Side-chain replacements in a minibinder against a pyridoxamine 5'-phosphate oxidase putative domain-containing protein

A helical tryptophan, accompanied by strands bearing nonpolar residues and arginines, marked the site on the target, a pyridoxamine 5'-phosphate oxidase putative domain-containing protein. All structures and outcomes below were computed, and none was measured at the bench.

Target sequence: MRFDDRLVDFFNRPLMCIIAVADETGRPSAGRGVGFHLLEDRETVDVIFSAWQWPRLEACIRQTGRLAVTFVSPSDYVSFQLKGSAEMRETETPDLDRADRFMMAATDELESLGVPRRLIAPWLTAREARVARLMISEIYIQTPGPLAGMLAGTQTGARSQ

Starting binder sequence: EPLTPEERKFARGFVELMLAAAYSAAQAFGDLQTPERREEIRKQLIEWAMEMGGLSPEDAEKMVQDFLDSQ

A model of the two together, with the target as the first chain:
């Protein structure tokens, strides 16, 4: 599923990222993402997370090939969930640079909302960074309100029947 | 280090967003159909509320239970 220009604009904002997976038995696990990169096809995203902080995520992704990622704007709670098939790939230097920029933007935004940096630093780390490549099948609106849980797909503004 | 009241209010809001995102993903995988699976999620959310929100175990458990009761 391809990002339209509205979604691209949203994903350039300071965001928090929540990763959700399950193992082969259906046991859920979640963690925090610290980086995002939309590939040129606008249908594939790289998501970066710390294997040090969230040690179960990589194994679940390798076991099931499934991934859900929710991005939330802290200032207004606008949120979207991306779901699809995923695979792990090698972490490279550009991924670390992306994670640093993502974490800095999130930290700056949270600080502007009244949270001191000293409280944020333990929450956002790229230590032992891993990269999940998500081939997007579905995009859902997760913003609290009447549209929550609806598809945000390629037919922008139209409801799925 | 303990949080100020204002820092605690923000952490609560952020934890609630994280709870909603994790719960939504668990629902998508069908993982919440048994009491055992619901208890697994509850325990994970309590750990996160303590870690991220600086909440006592009692406060974290109450916040998470209130969230789950609202679902």
């Amino acid at each position: 599923m391809r990002f339209d220009d509205r979604l691209v604009d949203f994903f350039n904002r300071p965001l928090m990222c929540i990763i959700a997976v399950a193992d082969e038995t259906g046991r859920p696990s979640a963690g925090r993402g610290v980086g995002f990169h939309l590939l040129e096809d606008r249908e594939t995203v790289d998501v970066i997370f710390s294997a040090w902080q969230w040690p179960r995520l990589e194994a679940c992704i390798r076991q099931t090939g499934r991934l859900a990622v929710t991005f939330v704007s802290p200032s207004d709670y606008v949120s979207f969930q991306l779901k699809g098939s995923a695979e792990m790939r090698e972490t490279e230097t550009p991924d670390l640079d992306r994670a640093d920029r993502f974490m800095m933007a999130a930290t700056d935004e949270l600080e502007s909302l009244g949270v001191p940096r000293r409280l944020i630093a333990p929450w956002l780390t790229a230590r032992e960074a891993r990269v999940a490549r998500l081939m997007i099948s579905e995009i859902y609106i997760q913003t609290p309100g009447p549209l929550a849980g609806m598809l945000a797909g390629t037919q922008t503004g139209a409801r799925s029947q | 280090e303990p949080l100020t009241p204002e820092e605690r209010k923000f952490a609560r809001g952020f934890v609630e967003l994280m709870l909603a995102a994790a719960y939504s993903a668990a629902q998508a995988f069908g993982d919440l159909q048994t009491p055992e699976r619901r208890e697994e999620i509850r325990k994970q959310l309590i750990e996160w509320a303590m870690e991220m929100g600086g909440l006592s175990p009692e406060d974290a458990e109450k916040m998470v239970q209130d969230f789950l009761d609202s679902q």

The 71-residue binder met the target mainly through two helices. Its first helix lay across the target's strands, from Met16 and Val72 to Val21 and Arg66. Its second followed target residues Arg27 to Arg32 and reached the tryptophan, Trp123. Each design was made from, and compared with, the best up to that point, called the working design.

Design 1. A25H/F29N was predicted to weaken affinity for the target. In the binder's first helix, Ala25 had rested against target Ala20, and Phe29 against target Val21 and Arg66. The variant could not be placed reliably. Histidine may have crowded a tight spot while asparagine withdrew nonpolar surface, but the effects were not separated. The starting sequence remained the working design.

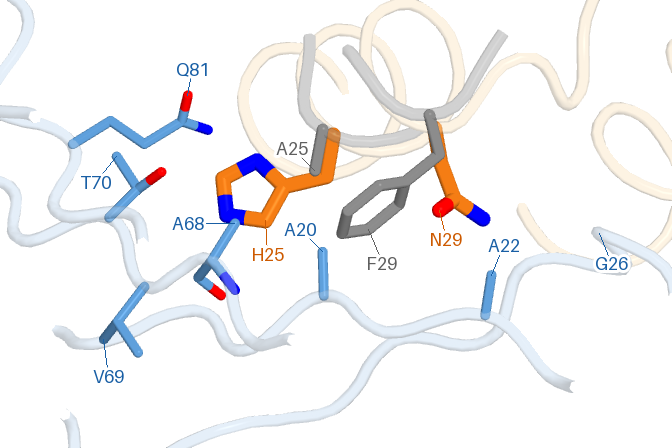
A25H/F29N laid onto the earlier pose near target Ala20, Ala68 and Thr70, with old side chains gray, new ones orange and target residues blue. In every panel, a dashed line is a polar contact in that particular model; only those that persist from model to model count as bonds in the text.

Design 2. The E40Y/W48M variant was modelled as about as good a binder as the working design and was not kept. On the second helix, tyrosine preserved glutamate's contact with target Arg27. Methionine retained target Ala30 but lost the tryptophan's reach to Gly31 and Trp54. The pose shifted, and new contacts, including binder Met18 with target Gly31, may have compensated.

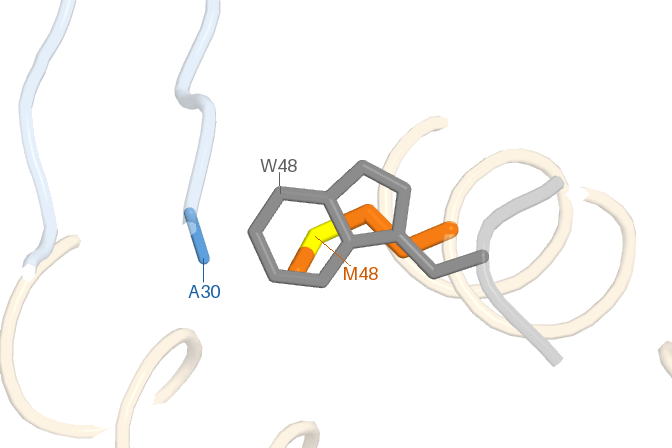
W48M beside target Ala30, with the old binder laid onto the new pose.

Design 3. What F14W did to predicted binding was leave it much as it was. The larger ring, on the first helix, leaned on target Met16 as phenylalanine had, while binder Ser24 lost its hydrogen bond to target Gln142. Extra aromatic surface apparently offered no net benefit, and Phe14 stayed in the binder.

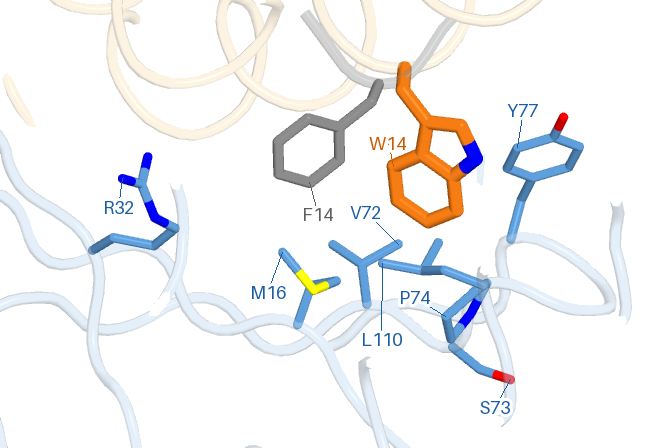
F14W among target Met16, Val72, Pro74 and Tyr77.

Design 4. Computed binding after Q44M was essentially unchanged. Methionine, on the second helix, kept glutamine's contact with target Ser29 and added Pro28, but binder Arg37 no longer lay against target Arg27. Gain and loss may have cancelled, and the replacement was set aside.

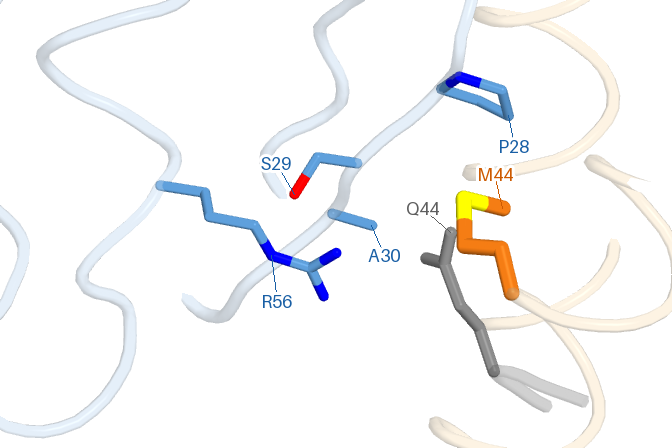
Q44M beside target Pro28, Ser29, Ala30 and Arg56.

Design 5. In the model, F14W/A22F appeared to leave the binder no better or worse. In a shifted pose, binder Trp14 reached beyond target Met16 to Val72, Pro74, Leu110 and Trp123. Further along the first helix, Phe22 met target Pro28, Ser29 and Ala30, where alanine had made no lasting contact. Binder Leu17 lost target Val72, however, so the added bulk may simply have redistributed the packing. Neither replacement was kept.

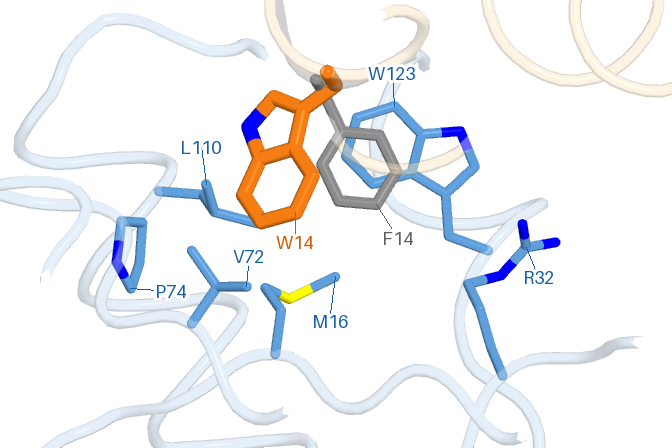
F14W among target Met16, Val72, Pro74, Leu110 and Trp123.

Design 6. The binder with L17P/W48E was predicted to underperform the working design and was dropped. Binder Leu17 had touched target Val72 and Tyr77, and binder Trp48 had covered target Ala30, Gly31 and Trp54. No dependable pose emerged. Proline could have disrupted the first helix, and glutamate would have brought charge to a largely nonpolar patch.

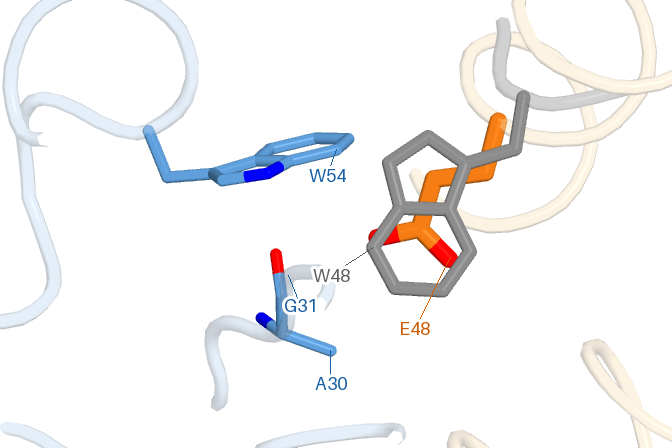
W48E laid onto the earlier pose near target Ala30, Gly31 and Trp54.

Design 7. L17V/E40I lowered predicted affinity and was not retained. The variant's placement was uncertain, so the fate of leucine's contacts with target Val72 and Tyr77, and glutamate's with target Arg27, was unknown. Valine has less reach than leucine, and both new residues are beta-branched, which may have cost helix stability at these positions.

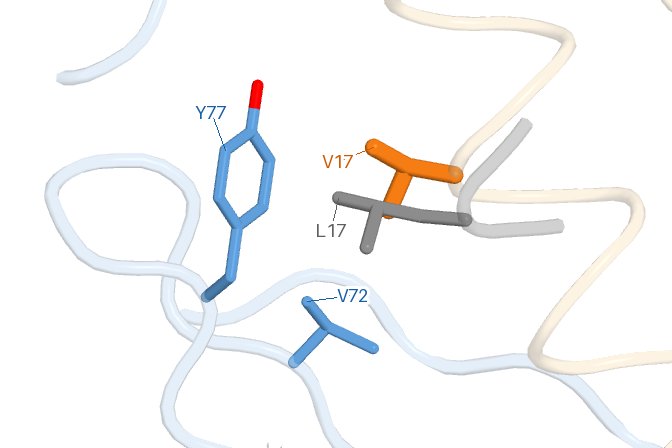
L17V beside target Val72 and Tyr77.

Design 8. The A11V/F29L variant was modelled as a far better binder and became the working design. Early in the first helix, where alanine had lacked a steady partner, Val11 engaged target Val115 and Leu119. At the helix's other end, Leu29 kept target Val21 and Arg66 and added Leu67, Ala68 and Lys83. Closer nonpolar packing at both ends plausibly outweighed the lost salt bridge between binder Glu7 and target Arg118, though neither replacement was tested alone.

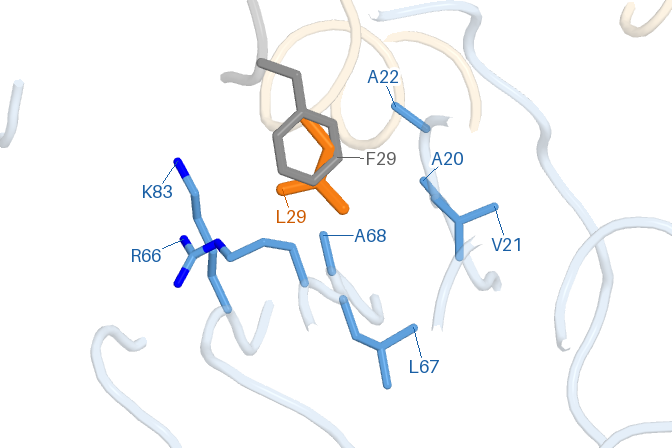
F29L among target Val21, Arg66, Leu67, Ala68 and Lys83.

Design 9. The predicted effect of A22P/G30L was to weaken binding greatly, and the pair was dropped. Binder Ala22 had only grazed target Ile18 and Ala30, while Gly30, in the binder's connecting loop, had lain near target Gly26 and Pro28. The variant had no trustworthy placement. Proline within the first helix and loss of a flexible loop glycine may each have distorted the backbone.

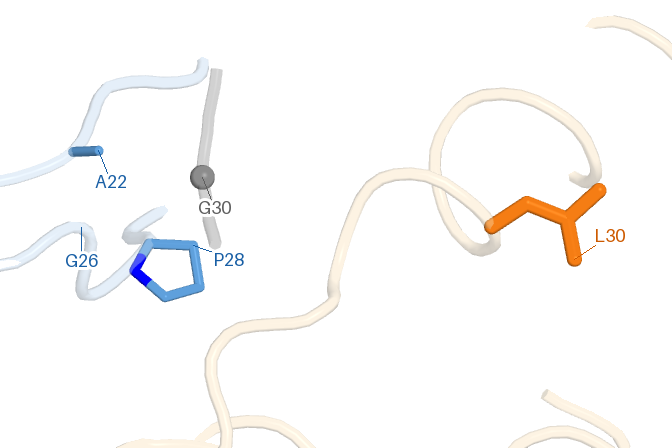
G30L laid onto the earlier pose near target Ala22, Gly26 and Pro28.

Design 10. Computed binding after V11W/M18W was much reduced. Both first-helix positions kept their target partners, Val115 and Leu119 for position 11 and Met16, Ile18 and Arg32 for position 18, and both added target Trp123. However, binder Phe14 lost its backbone hydrogen bond to target Tyr77, and binder Leu17 lost target Pro144. The bulky rings may have unseated the helix between them. Neither was kept.

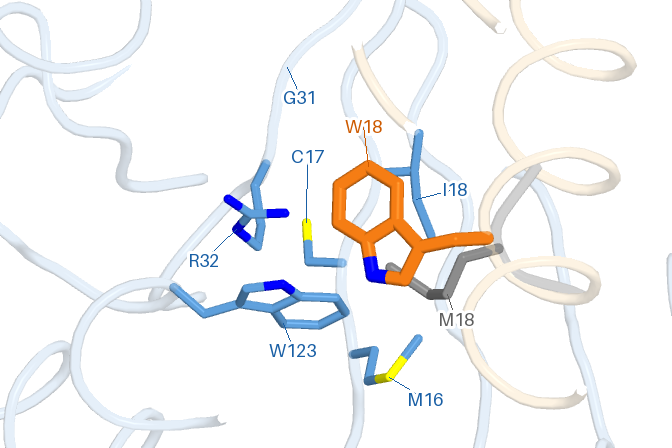
M18W among target Met16, Ile18, Arg32 and Trp123.

Design 11. In the model, F10T/S24Y appeared to make the binder better, and both first-helix replacements entered the working design. Phenylalanine had lain against target Leu113 and Val115, which threonine merely brushed. Tyrosine gave up serine's hydrogen bond to target Gln142 and made only glancing contact there and at target Gln81. The contacts did not explain the improvement.

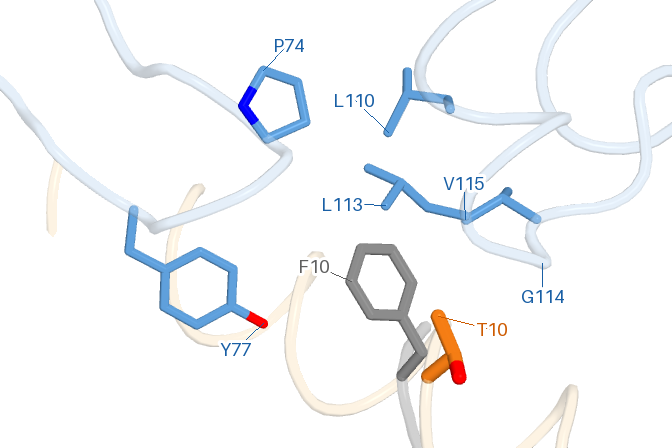
F10T near target Leu110, Leu113, Gly114 and Val115.

Design 12. The binder with A25E/E51D was predicted to fall far short of the working design and was discarded. Binder Ala25 had sat close to target Ala20, Ala68 and Thr70. Glu51, on the second helix, had formed a salt bridge with target Arg32 and a hydrogen bond with target Gln53. No reliable pose was obtained, but glutamate may have buried a charge, and aspartate may have been too short to keep those polar links.

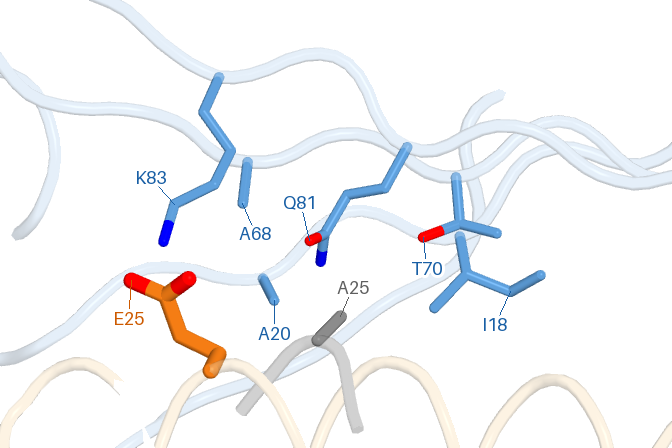
A25E among target Ala20, Ala68, Thr70 and Gln81.

Design 13. A28M/I41T sharply weakened predicted affinity and was not kept. Ala28, late in the first helix, had hydrogen-bonded through its backbone to target Lys83, and second-helix Ile41 had lightly touched target Pro28. The new arrangement was uncertain. Methionine may have crowded the target's strands, or threonine may have destabilized the binder's own fold.

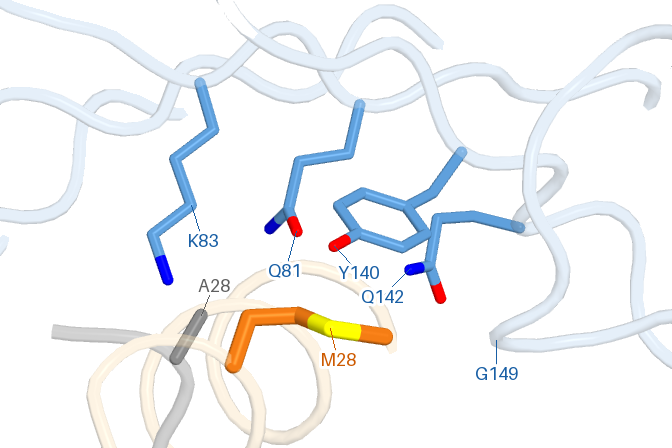
A28M near target Gln81, Lys83, Tyr140 and Gln142.

Design 14. The A22M/E51M variant was modelled as a far worse binder and was dropped. Binder Met22 gained a firmer contact with target Ala30, while binder Met51 lay against target Trp54, giving up glutamate's bonds to target Arg32 and Gln53. Since phenylalanine had been tolerated at position 22 in design 5, loss of the acidic side chain seemed the likelier cause.

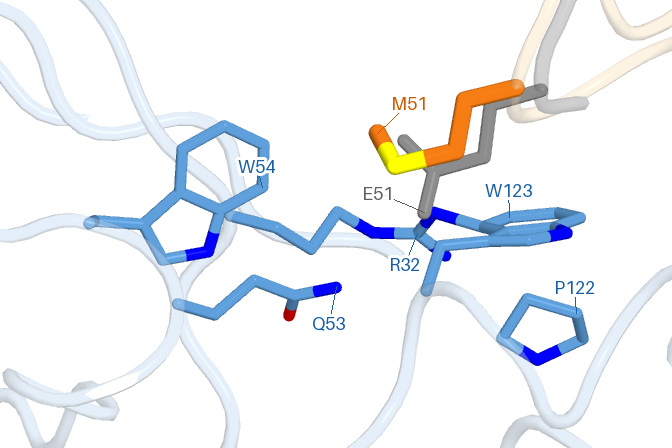
E51M near target Arg32, Gln53 and Trp54.

Design 15. What L17Q/A26K did to predicted binding was weaken it severely. On the first helix, Gln17 kept target Tyr77 but lost leucine's contacts with Val72 and Pro144. Binder Lys26 pressed against target Pro28 and Ala30, where alanine had hardly engaged the target. Both replacements brought polar groups to nonpolar surfaces, probably at a cost in lost hydration. The working design stood.

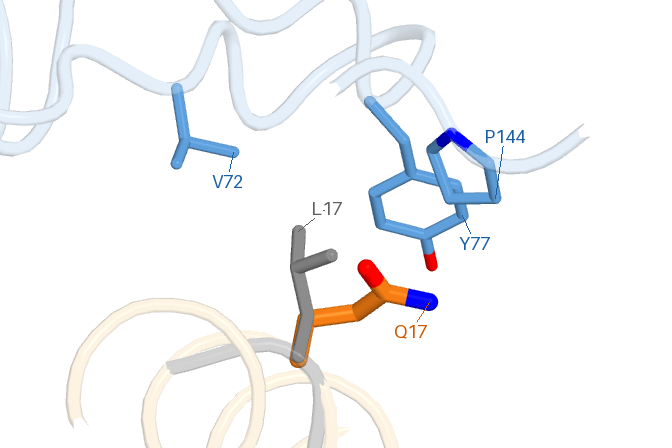
L17Q beside target Val72, Tyr77 and Pro144.

Design 16. Computed binding after L3V/A28L was greatly reduced, and neither was retained. In the binder's opening loop, position 3 exchanged target Pro116 for Leu119. Binder Leu28 kept the backbone bond to target Lys83 and added Gln81 and Tyr140, yet binder Val11 lost target Val115 and Leu119. Either replacement could have displaced that valine, although the result agreed with design 13 in suggesting little room at position 28.

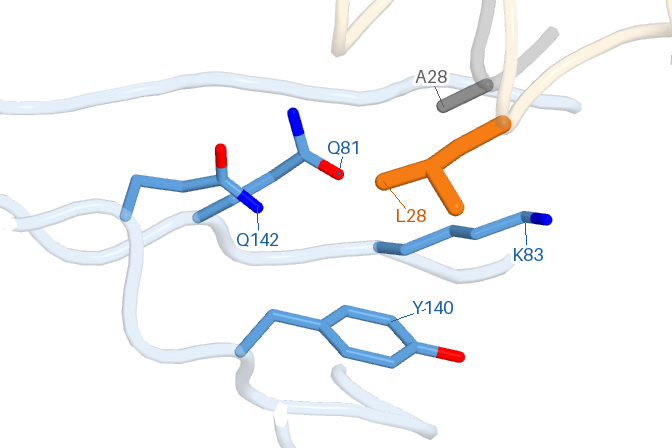
A28L among target Gln81, Lys83, Tyr140 and Gln142.

Design 17. In the model, L29I appeared to leave the binder better at binding, and it was carried into the working design. At the end of the first helix, isoleucine kept target Val21, Arg66, Leu67 and Ala68 and exchanged Lys83 for Ala20. Binder Leu32 also settled against target Pro28. Because the isomers are equal in size, this single replacement suggested that the patch was sensitive to side-chain shape.

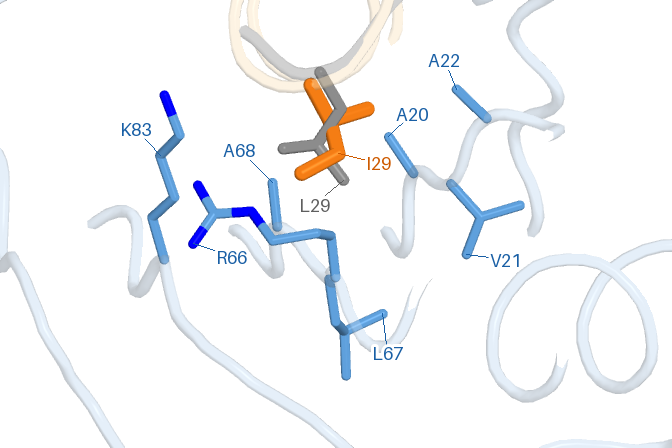
L29I among target Ala20, Val21, Arg66, Leu67 and Ala68.

Design 18. The binder with E7R/F14V was predicted to roughly match the working design and was not adopted. On the first helix, position 7 moved from target Pro116 to Gly114. Binder Val14 kept target Leu110 and Trp123 but lost Met16, Pro74 and the backbone hydrogen bond to Tyr77. Binder Gly13 formed a backbone bond to that tyrosine instead, perhaps cushioning the loss of the ring.

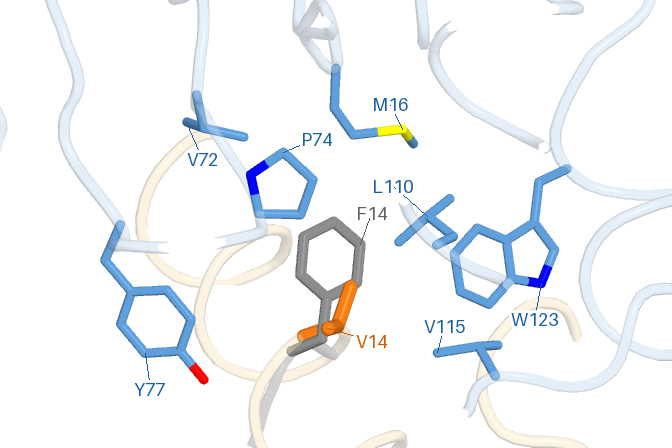
F14V among target Met16, Pro74, Tyr77, Leu110 and Trp123.

The best overall was design 17, which differed from the start by F10T/A11V/S24Y/F29I. Its interface was modelled with confidence, and its predicted binding was far better than that of the starting sequence.

Final binder sequence: EPLTPEERKTVRGFVELMLAAAYYAAQAIGDLQTPERREEIRKQLIEWAMEMGGLSPEDAEKMVQDFLDSQ

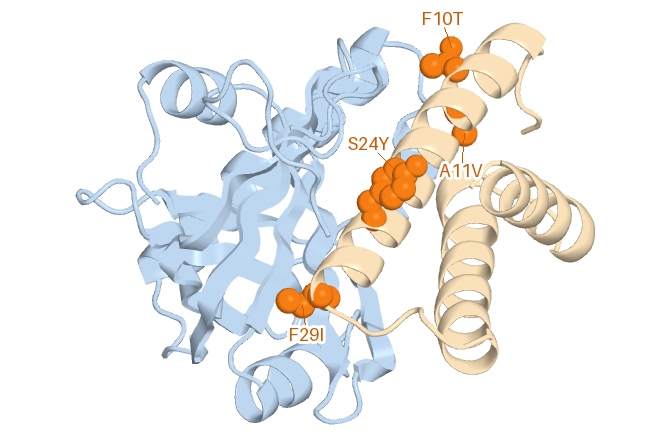
The final complex, with the target pale blue, the binder pale orange and side chains that differ from the start as orange spheres.

Taken together, the predictions favored medium-sized aliphatic side chains along the binder's first helix. The clearest case was Ile29, against target Ala20, Val21 and Arg66 to Ala68. Paired replacements also supported binder Val11 against target Val115 and Leu119, binder Leu17 against target Val72, Tyr77 and Pro144, and binder Met18 against target Met16 and Ile18. On the second helix, they favored a glutamate at position 51 able to reach target Arg32 and Gln53. Binder Thr10 and Tyr24 were favored together, for no evident structural reason. Binder Phe14 and Trp48 made broad contacts, but other nonpolar residues were tolerated there in the combinations tried.

The predictions also favored keeping alanine at binder positions 25 and 28, close to the target's strands. They went against designs with proline in the first helix, polar residues at 17 or 29, or tryptophans at both 11 and 18, although all of these came from paired replacements. In the models, this target rewarded well-fitted nonpolar side chains more than added bulk.